Mutating an antibody Fv against a RelE/ParE family toxin

The target was a type II toxin-antitoxin system RelE/ParE family toxin from Pseudomonadota: MEIQWTQKAQDDLERIYRFACQYSRQHADNVLERLLIGTSGLADHPRIGVSQIRYEPREVRKILFDDYDVHYEIQRDTIYIVDLWHTREDR

The starting Fv was: VH: EVQLVQSGAEVKKPGSSVKVSCKASGYDFSSAYMSWVRQAPGQGLEWMGVILASAKFINYAQKFQGRVTITADESTSTAYMELSSLRSEDTAVYYCARSKKDRFYIIQYWGQGTLVTVSS VL: NFMLTQPHSVSESPGKTVTISCTRSSGDIEYLGVQWYQQRPGSAPTTVIYEDDKRPSGVPDRFSGSIDSSSNSASLTISGLKTEDEADYYCQSQRLVNMQDVFGGGTKLTVL

Binder residues carry H: (heavy) or L: (light), target residues have no prefix, and numbering runs sequentially along each chain. All structures and binding outcomes here came from calculation rather than experiment.

The site was mostly helical, mixing hydrophobic side chains with charged ones. At the start, CDR-H2 covered L36, I37 and S40, while H:Y33 and H:Y105 hydrogen-bonded to E33 and D29, respectively. CDR-L1 lay against Y17, R18 and C21, L:D52 paired with R25, and CDR-L3 reached from W5 and L13 across to L32 and L36. Each variant was built on the best design so far, the current lead, and compared with it.

1. With L:Y31→T and L:L32→D, the Fv was predicted to bind more weakly. The tyrosine had rested on R18 and C21; threonine touched Y17 and hydrogen-bonded to R18 but left C21. Aspartate gave up the leucine's packing on Y17 and only grazed R25. Lost nonpolar coverage probably outweighed the new bond, and the starting design remained the lead.

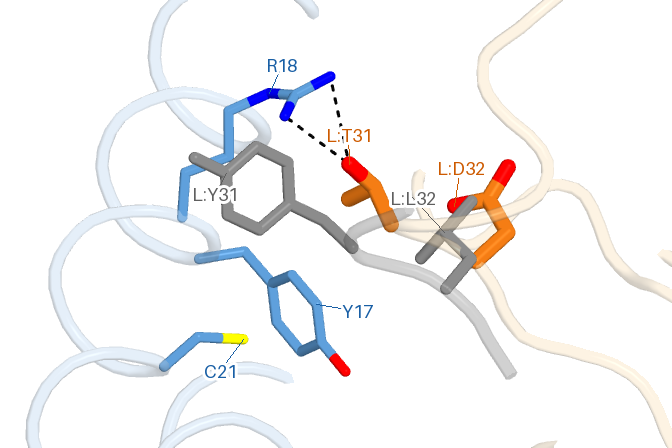
L:Y31→T and L:L32→D beside Y17, R18 and C21, with old side chains gray, new ones orange and target residues blue. Here and below, any dashes link polar atoms that lie close in one sampled model; a bond that most other predictions lack is treated as absent in the text.

2. L:Q94→F and L:L96→V improved the modelled interface and were carried forward. Glutamine had made no consistent contact, whereas phenylalanine settled against Y17. Valine kept the leucine's contacts with Y17 and L32 and traded E14 for L13. The pair plausibly fitted this hydrophobic patch better, though neither mutation was tested alone.

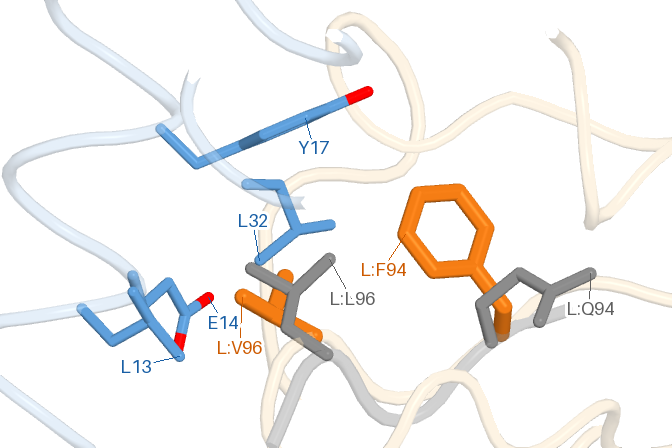
L:Q94→F and L:L96→V with L13, E14, Y17 and L32.

3. H:Y105→T with L:G27→K left predicted binding about the same, so the current lead stayed. Threonine preserved the hydrogen bond to D29 without the ring's packing, and H:R103 gained packing on R25 and D29, perhaps compensating. The glycine had scarcely reached E14, and lysine found no lasting partner.

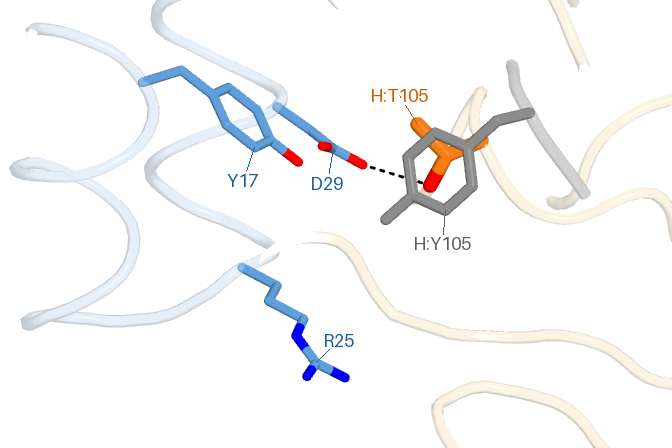
H:Y105→T near Y17, R25 and D29.

4. Combining H:F57→Q, L:Y31→Q, L:F94→S and L:V97→Y made the modelled interaction far weaker, and the variant was dropped. The glutamines only skimmed surfaces where rings had packed, around L36 and I37 and around R18. Serine abandoned Y17, and L:Y97 kept W5 and Q10 but missed L13. The heavy-chain tyrosines also lost their bonds to D29 and E33. Stripping several aromatic contacts at once was a likely cause.

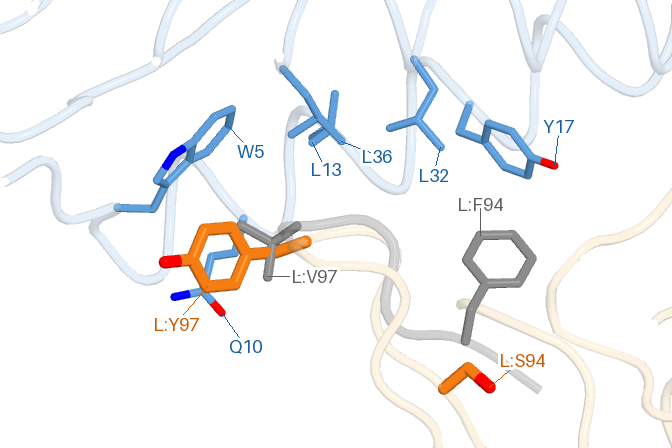
L:V97→Y and L:F94→S with W5, Q10, L13 and Y17.

5. L:D28→E, L:Y31→W, L:L32→Q and L:F94→Y were together expected to hurt and were not kept. Tryptophan reproduced the tyrosine's contacts, but glutamate lost the R18 salt bridge despite having the same charge. Packing on Y17 faded at both L:32 and L:94, where the new tyrosine hydrogen-bonded to Y17 and D29 instead. Polar contacts seemed a poor exchange for covering that ring.

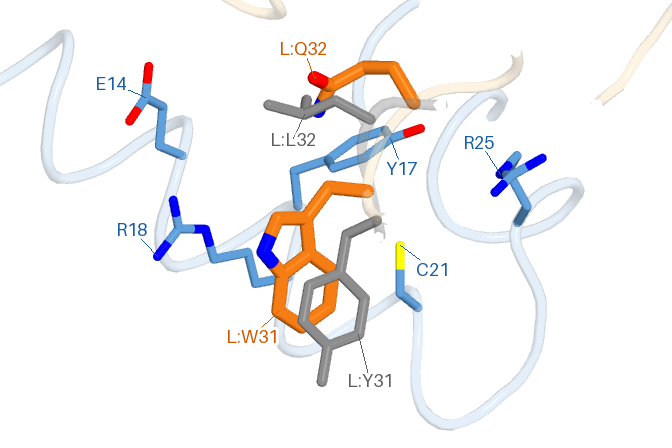
L:Y31→W and L:L32→Q among E14, Y17, R18, C21 and R25.

6. After L:D28→Y and L:V96→G, the modelled interface deteriorated, leaving the current lead in place. Tyrosine replaced the R18 salt bridge with packing on E14 and R18. Glycine, having no side chain, surrendered the valine's contacts with L13, Y17 and L32, probably leaving a gap. L:Y31 also slipped off R18 and C21, and L:D52 lost R25.

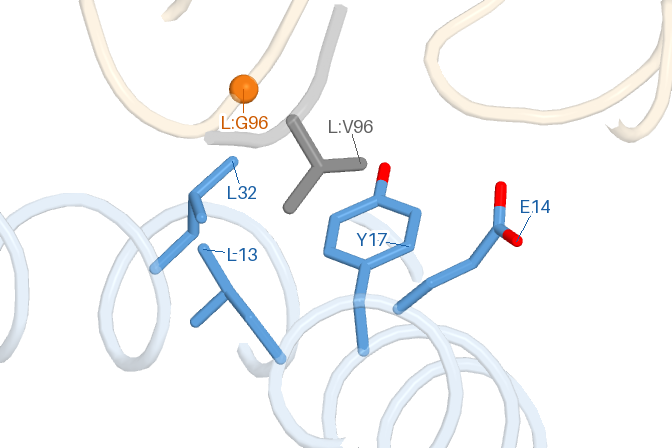
L:V96→G facing L13, E14, Y17 and L32.

7. The variant carrying H:Y33→P, H:Y105→H, L:E30→D and L:D52→T was predicted to bind far more weakly and was discarded. The tyrosines' hydrogen bonds to E33 and D29 disappeared, with histidine lying against R25 instead. R25 lost both its backbone hydrogen bond with L:30 and its salt bridge with L:52. Removing these polar anchors together may have shifted the Fv, since H:F57 also left I37 and S40.

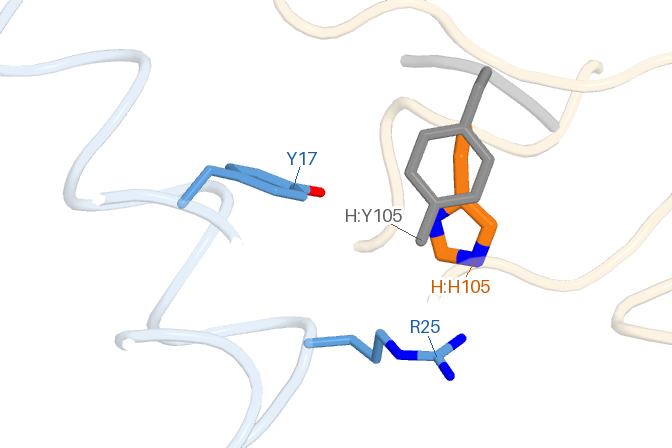
H:Y105→H near Y17 and R25, with the old binder overlaid on the new pose.

8. H:D102→S, H:Y105→W, L:Y31→D and L:F94→R caused the modelled interface to deteriorate sharply, and none was retained. Serine gained a backbone hydrogen bond to Q26, and aspartate a salt bridge to R18. Against that, tryptophan touched D29 without bonding to it, L:31 stopped packing on R18 and C21, and arginine left Y17. The new polar links apparently could not cover those losses.

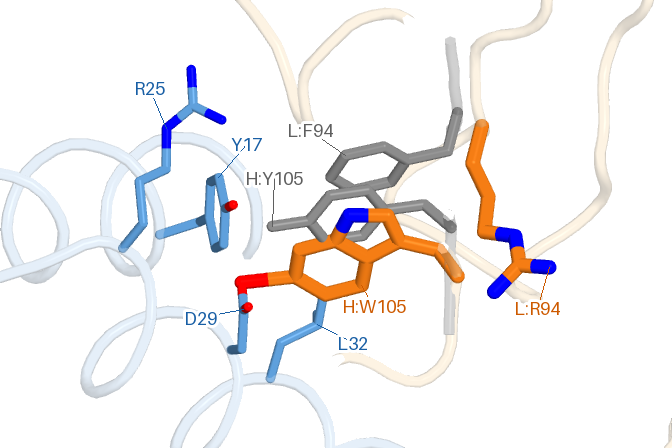
H:Y105→W and L:F94→R with Y17, R25, D29 and L32.

9. With H:F57→Y and L:G33→A, the modelled interaction got stronger, giving a new lead. Tyrosine covered L36, I37 and S40 just as phenylalanine had. Alanine packed against R25, which glycine had hardly reached. Its methyl group may have filled a small space or steadied the loop, but either mutation could have supplied the gain.

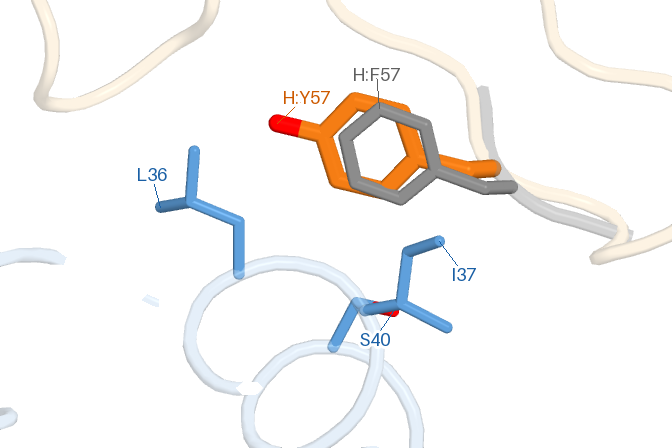
H:F57→Y against L36, I37 and S40.

10. H:K101→R, H:D102→A, H:R103→K and L:L32→Y gave an Fv predicted to bind more tightly, which became the current lead. Unlike the lysine before it, H:R101 reached E33 and formed a salt bridge. H:A102 bonded to E33 through its backbone, while H:K103 maintained the links to Q26 and D29. L:Y32 kept the packing on Y17 and added hydrogen bonds to E14 and R18. Removing an aspartate near acidic target residues may also have helped, though the contributions could not be separated.

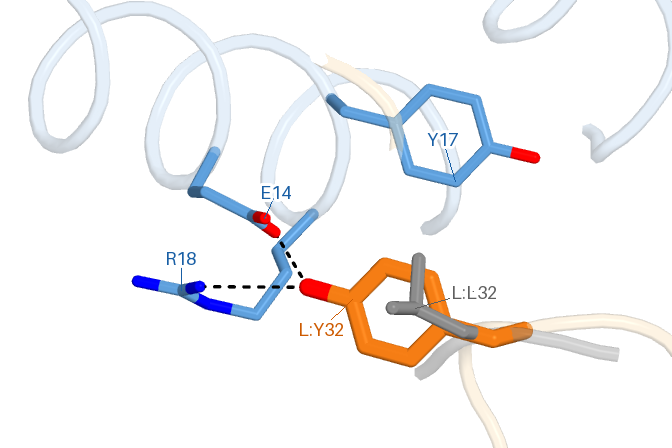
L:L32→Y beside E14, Y17 and R18.

11. L:E51→A plus L:F94→R was expected to hurt, so the lead was unchanged. Alanine removed a negative charge close to D29, and arginine formed a salt bridge with D29 and a hydrogen bond with Y17. However, the phenylalanine's packing on Y17 vanished, H:K103 lost its own bridge to D29, and L:V97 left L13. Arginine seemingly displaced an existing charge partner at the cost of hydrophobic contact.

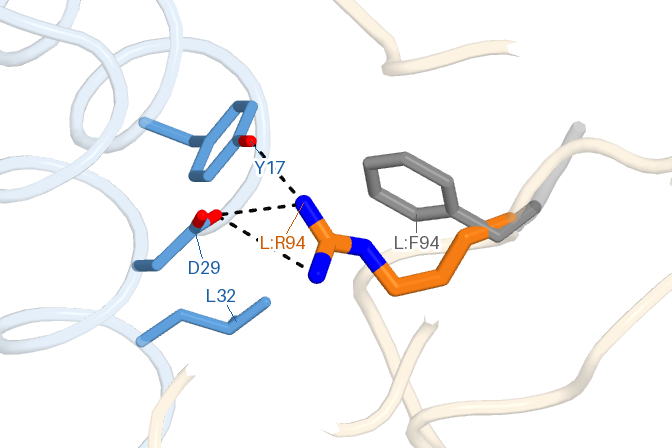
L:F94→R among Y17, D29 and L32.

12. H:R101→H and H:A102→S made little difference to the modelled interaction and were not adopted. Histidine lost the salt bridge and packing with E33, and serine only brushed the helix where alanine had made a backbone bond. The contacts did not explain this tolerance, which cautioned against crediting the E33 bonds for the gain in variant 10.

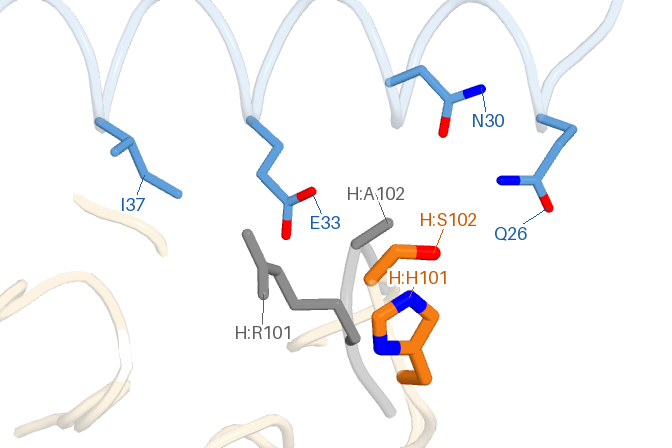
H:R101→H and H:A102→S near Q26, N30, E33 and I37.

13. Following H:F104→M and L:V97→M, predicted binding was roughly level, and the current lead stood. L:M97 covered W5, Q10 and L13 as valine had, consistent with one nonpolar side chain standing in for another. H:M104 lost the phenylalanine's contact with target L32, but L:M99 picked that residue up, possibly offsetting the loss.

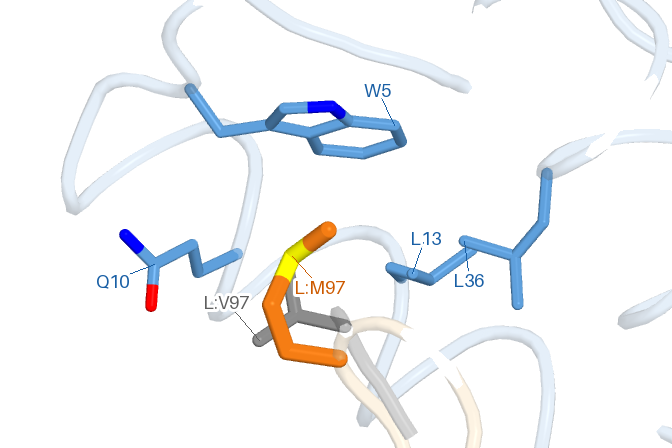
L:V97→M with W5, Q10, L13 and L36.

14. H:L52→F and L:Y31→F were expected neither to help nor to hurt overall, and were left out. H:F52 packed against I37, which leucine had only grazed, without evident benefit. L:F31 held the same contacts with R18 and C21 as tyrosine, suggesting that the ring mattered more than its hydroxyl.

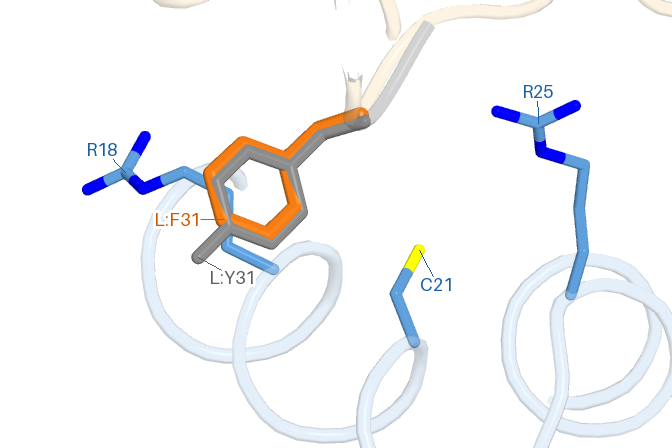
L:Y31→F beside R18, C21 and R25.

15. With H:Y33→E and H:Y105→D, the modelled interaction got weaker, and both were rejected. The tyrosines had hydrogen-bonded to target E33 and D29, a donor role that charged carboxylates cannot fill. Glutamate made no stable contact, while aspartate sat close to D29 and probably repelled it. The H:K103 salt bridge and H:F104 packing were lost too.

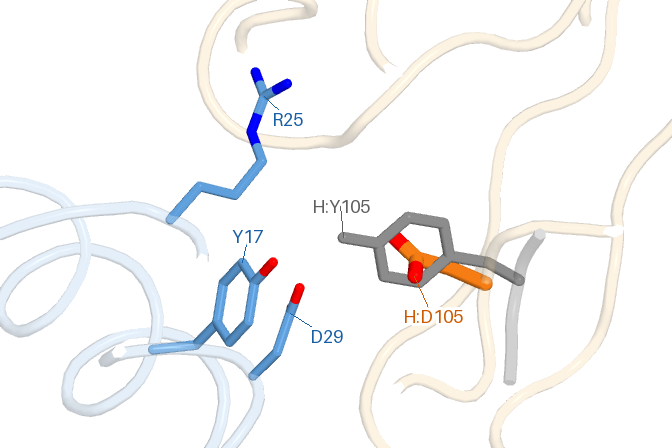
H:Y105→D near Y17, R25 and D29.

16. H:Y57→L paired with H:Y105→R was predicted to bind more weakly and was set aside. Leucine reached L36 but not I37 or S40, which the ring had also spanned. Arginine exchanged the tyrosine's hydrogen bond and packing for a salt bridge to D29, while H:K103 lost its bridge. As in variant 11, the extra cation appeared to replace an interaction rather than add one.

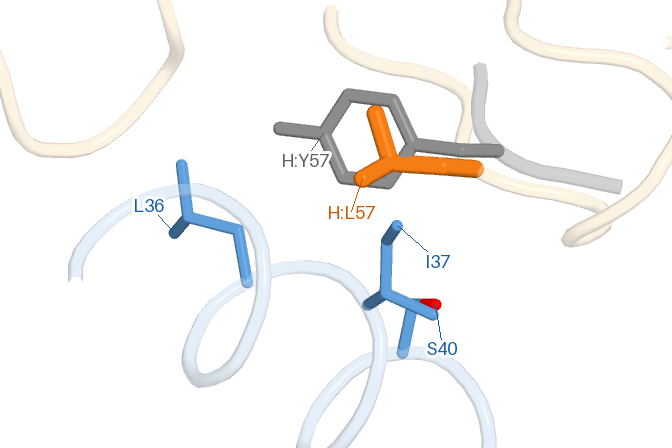
H:Y57→L against L36, I37 and S40.

17. On introducing H:A55→V and L:V97→D, the modelled interface deteriorated, so the current lead held. H:55 touched I37 with either side chain. Aspartate at L:97 kept Q10 but lost W5 and L13. That looked the likelier cause, because placing a charge against nonpolar groups costs hydration without supplying a partner.

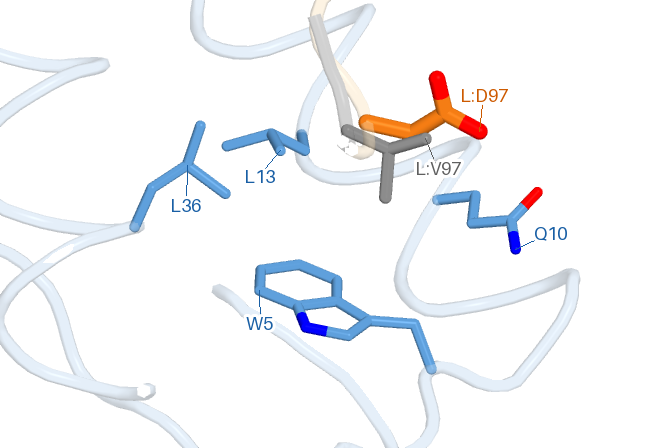
L:V97→D with W5, Q10, L13 and L36.

18. H:A32→Y with L:Y31→F left the modelled interaction essentially unchanged and was not taken forward. Neither alanine nor tyrosine at H:32 engaged the target consistently. Phenylalanine again preserved the packing on R18 and C21, supporting the idea that the L:31 hydroxyl was dispensable.

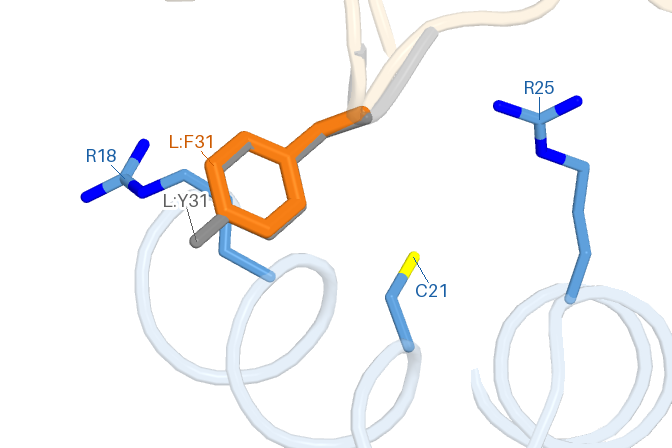
L:Y31→F with R18, C21 and R25.

The best design overall was variant 10, which had a confidently modelled interface and was predicted to bind far more tightly than the start. It carried H:F57→Y, H:K101→R, H:D102→A, H:R103→K, L:L32→Y, L:G33→A, L:Q94→F and L:L96→V.

Its sequence was: VH: EVQLVQSGAEVKKPGSSVKVSCKASGYDFSSAYMSWVRQAPGQGLEWMGVILASAKYINYAQKFQGRVTITADESTSTAYMELSSLRSEDTAVYYCARSKRAKFYIIQYWGQGTLVTVSS VL: NFMLTQPHSVSESPGKTVTISCTRSSGDIEYYAVQWYQQRPGSAPTTVIYEDDKRPSGVPDRFSGSIDSSSNSASLTISGLKTEDEADYYCQSFRVVNMQDVFGGGTKLTVL

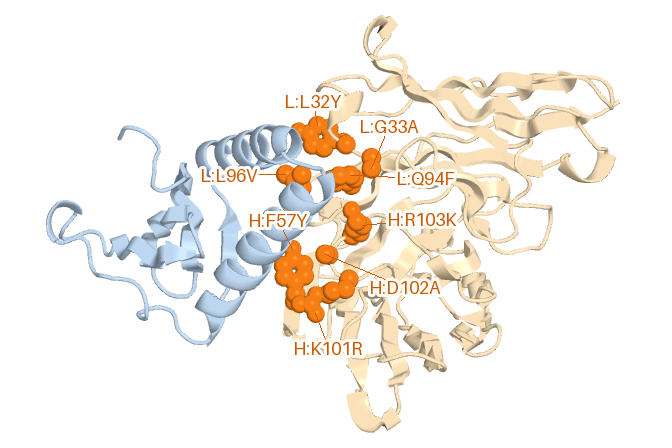
The final complex, with the target pale blue, the binder pale orange and side chains that differ from the start as orange spheres.

For this target, the predictions favored nonpolar coverage around Y17, L13 and W5: phenylalanine at L:94, valine at L:96, and valine or methionine at L:97. They also favored phenylalanine or tyrosine at L:31, over R18 and C21, and at H:57, across L36, I37 and S40. Tyrosine at L:32 added hydrogen bonds without giving up packing, and alanine at L:33 met R25. Since every variant combined mutations, these individual preferences remained inferences.

Around that packing, the better models kept hydrogen-bond donors at H:33 and H:105 for E33 and D29, a cation at H:103 for D29, and an acid at L:52 for R25. H:101, H:102 and H:104 tolerated some change. The predictions argued against acids facing D29, E33 or the W5 and L13 patch, against glycine at L:96, and against sacrificing a well-packed ring at L:31, L:94 or H:57, even in variants that gained a salt bridge.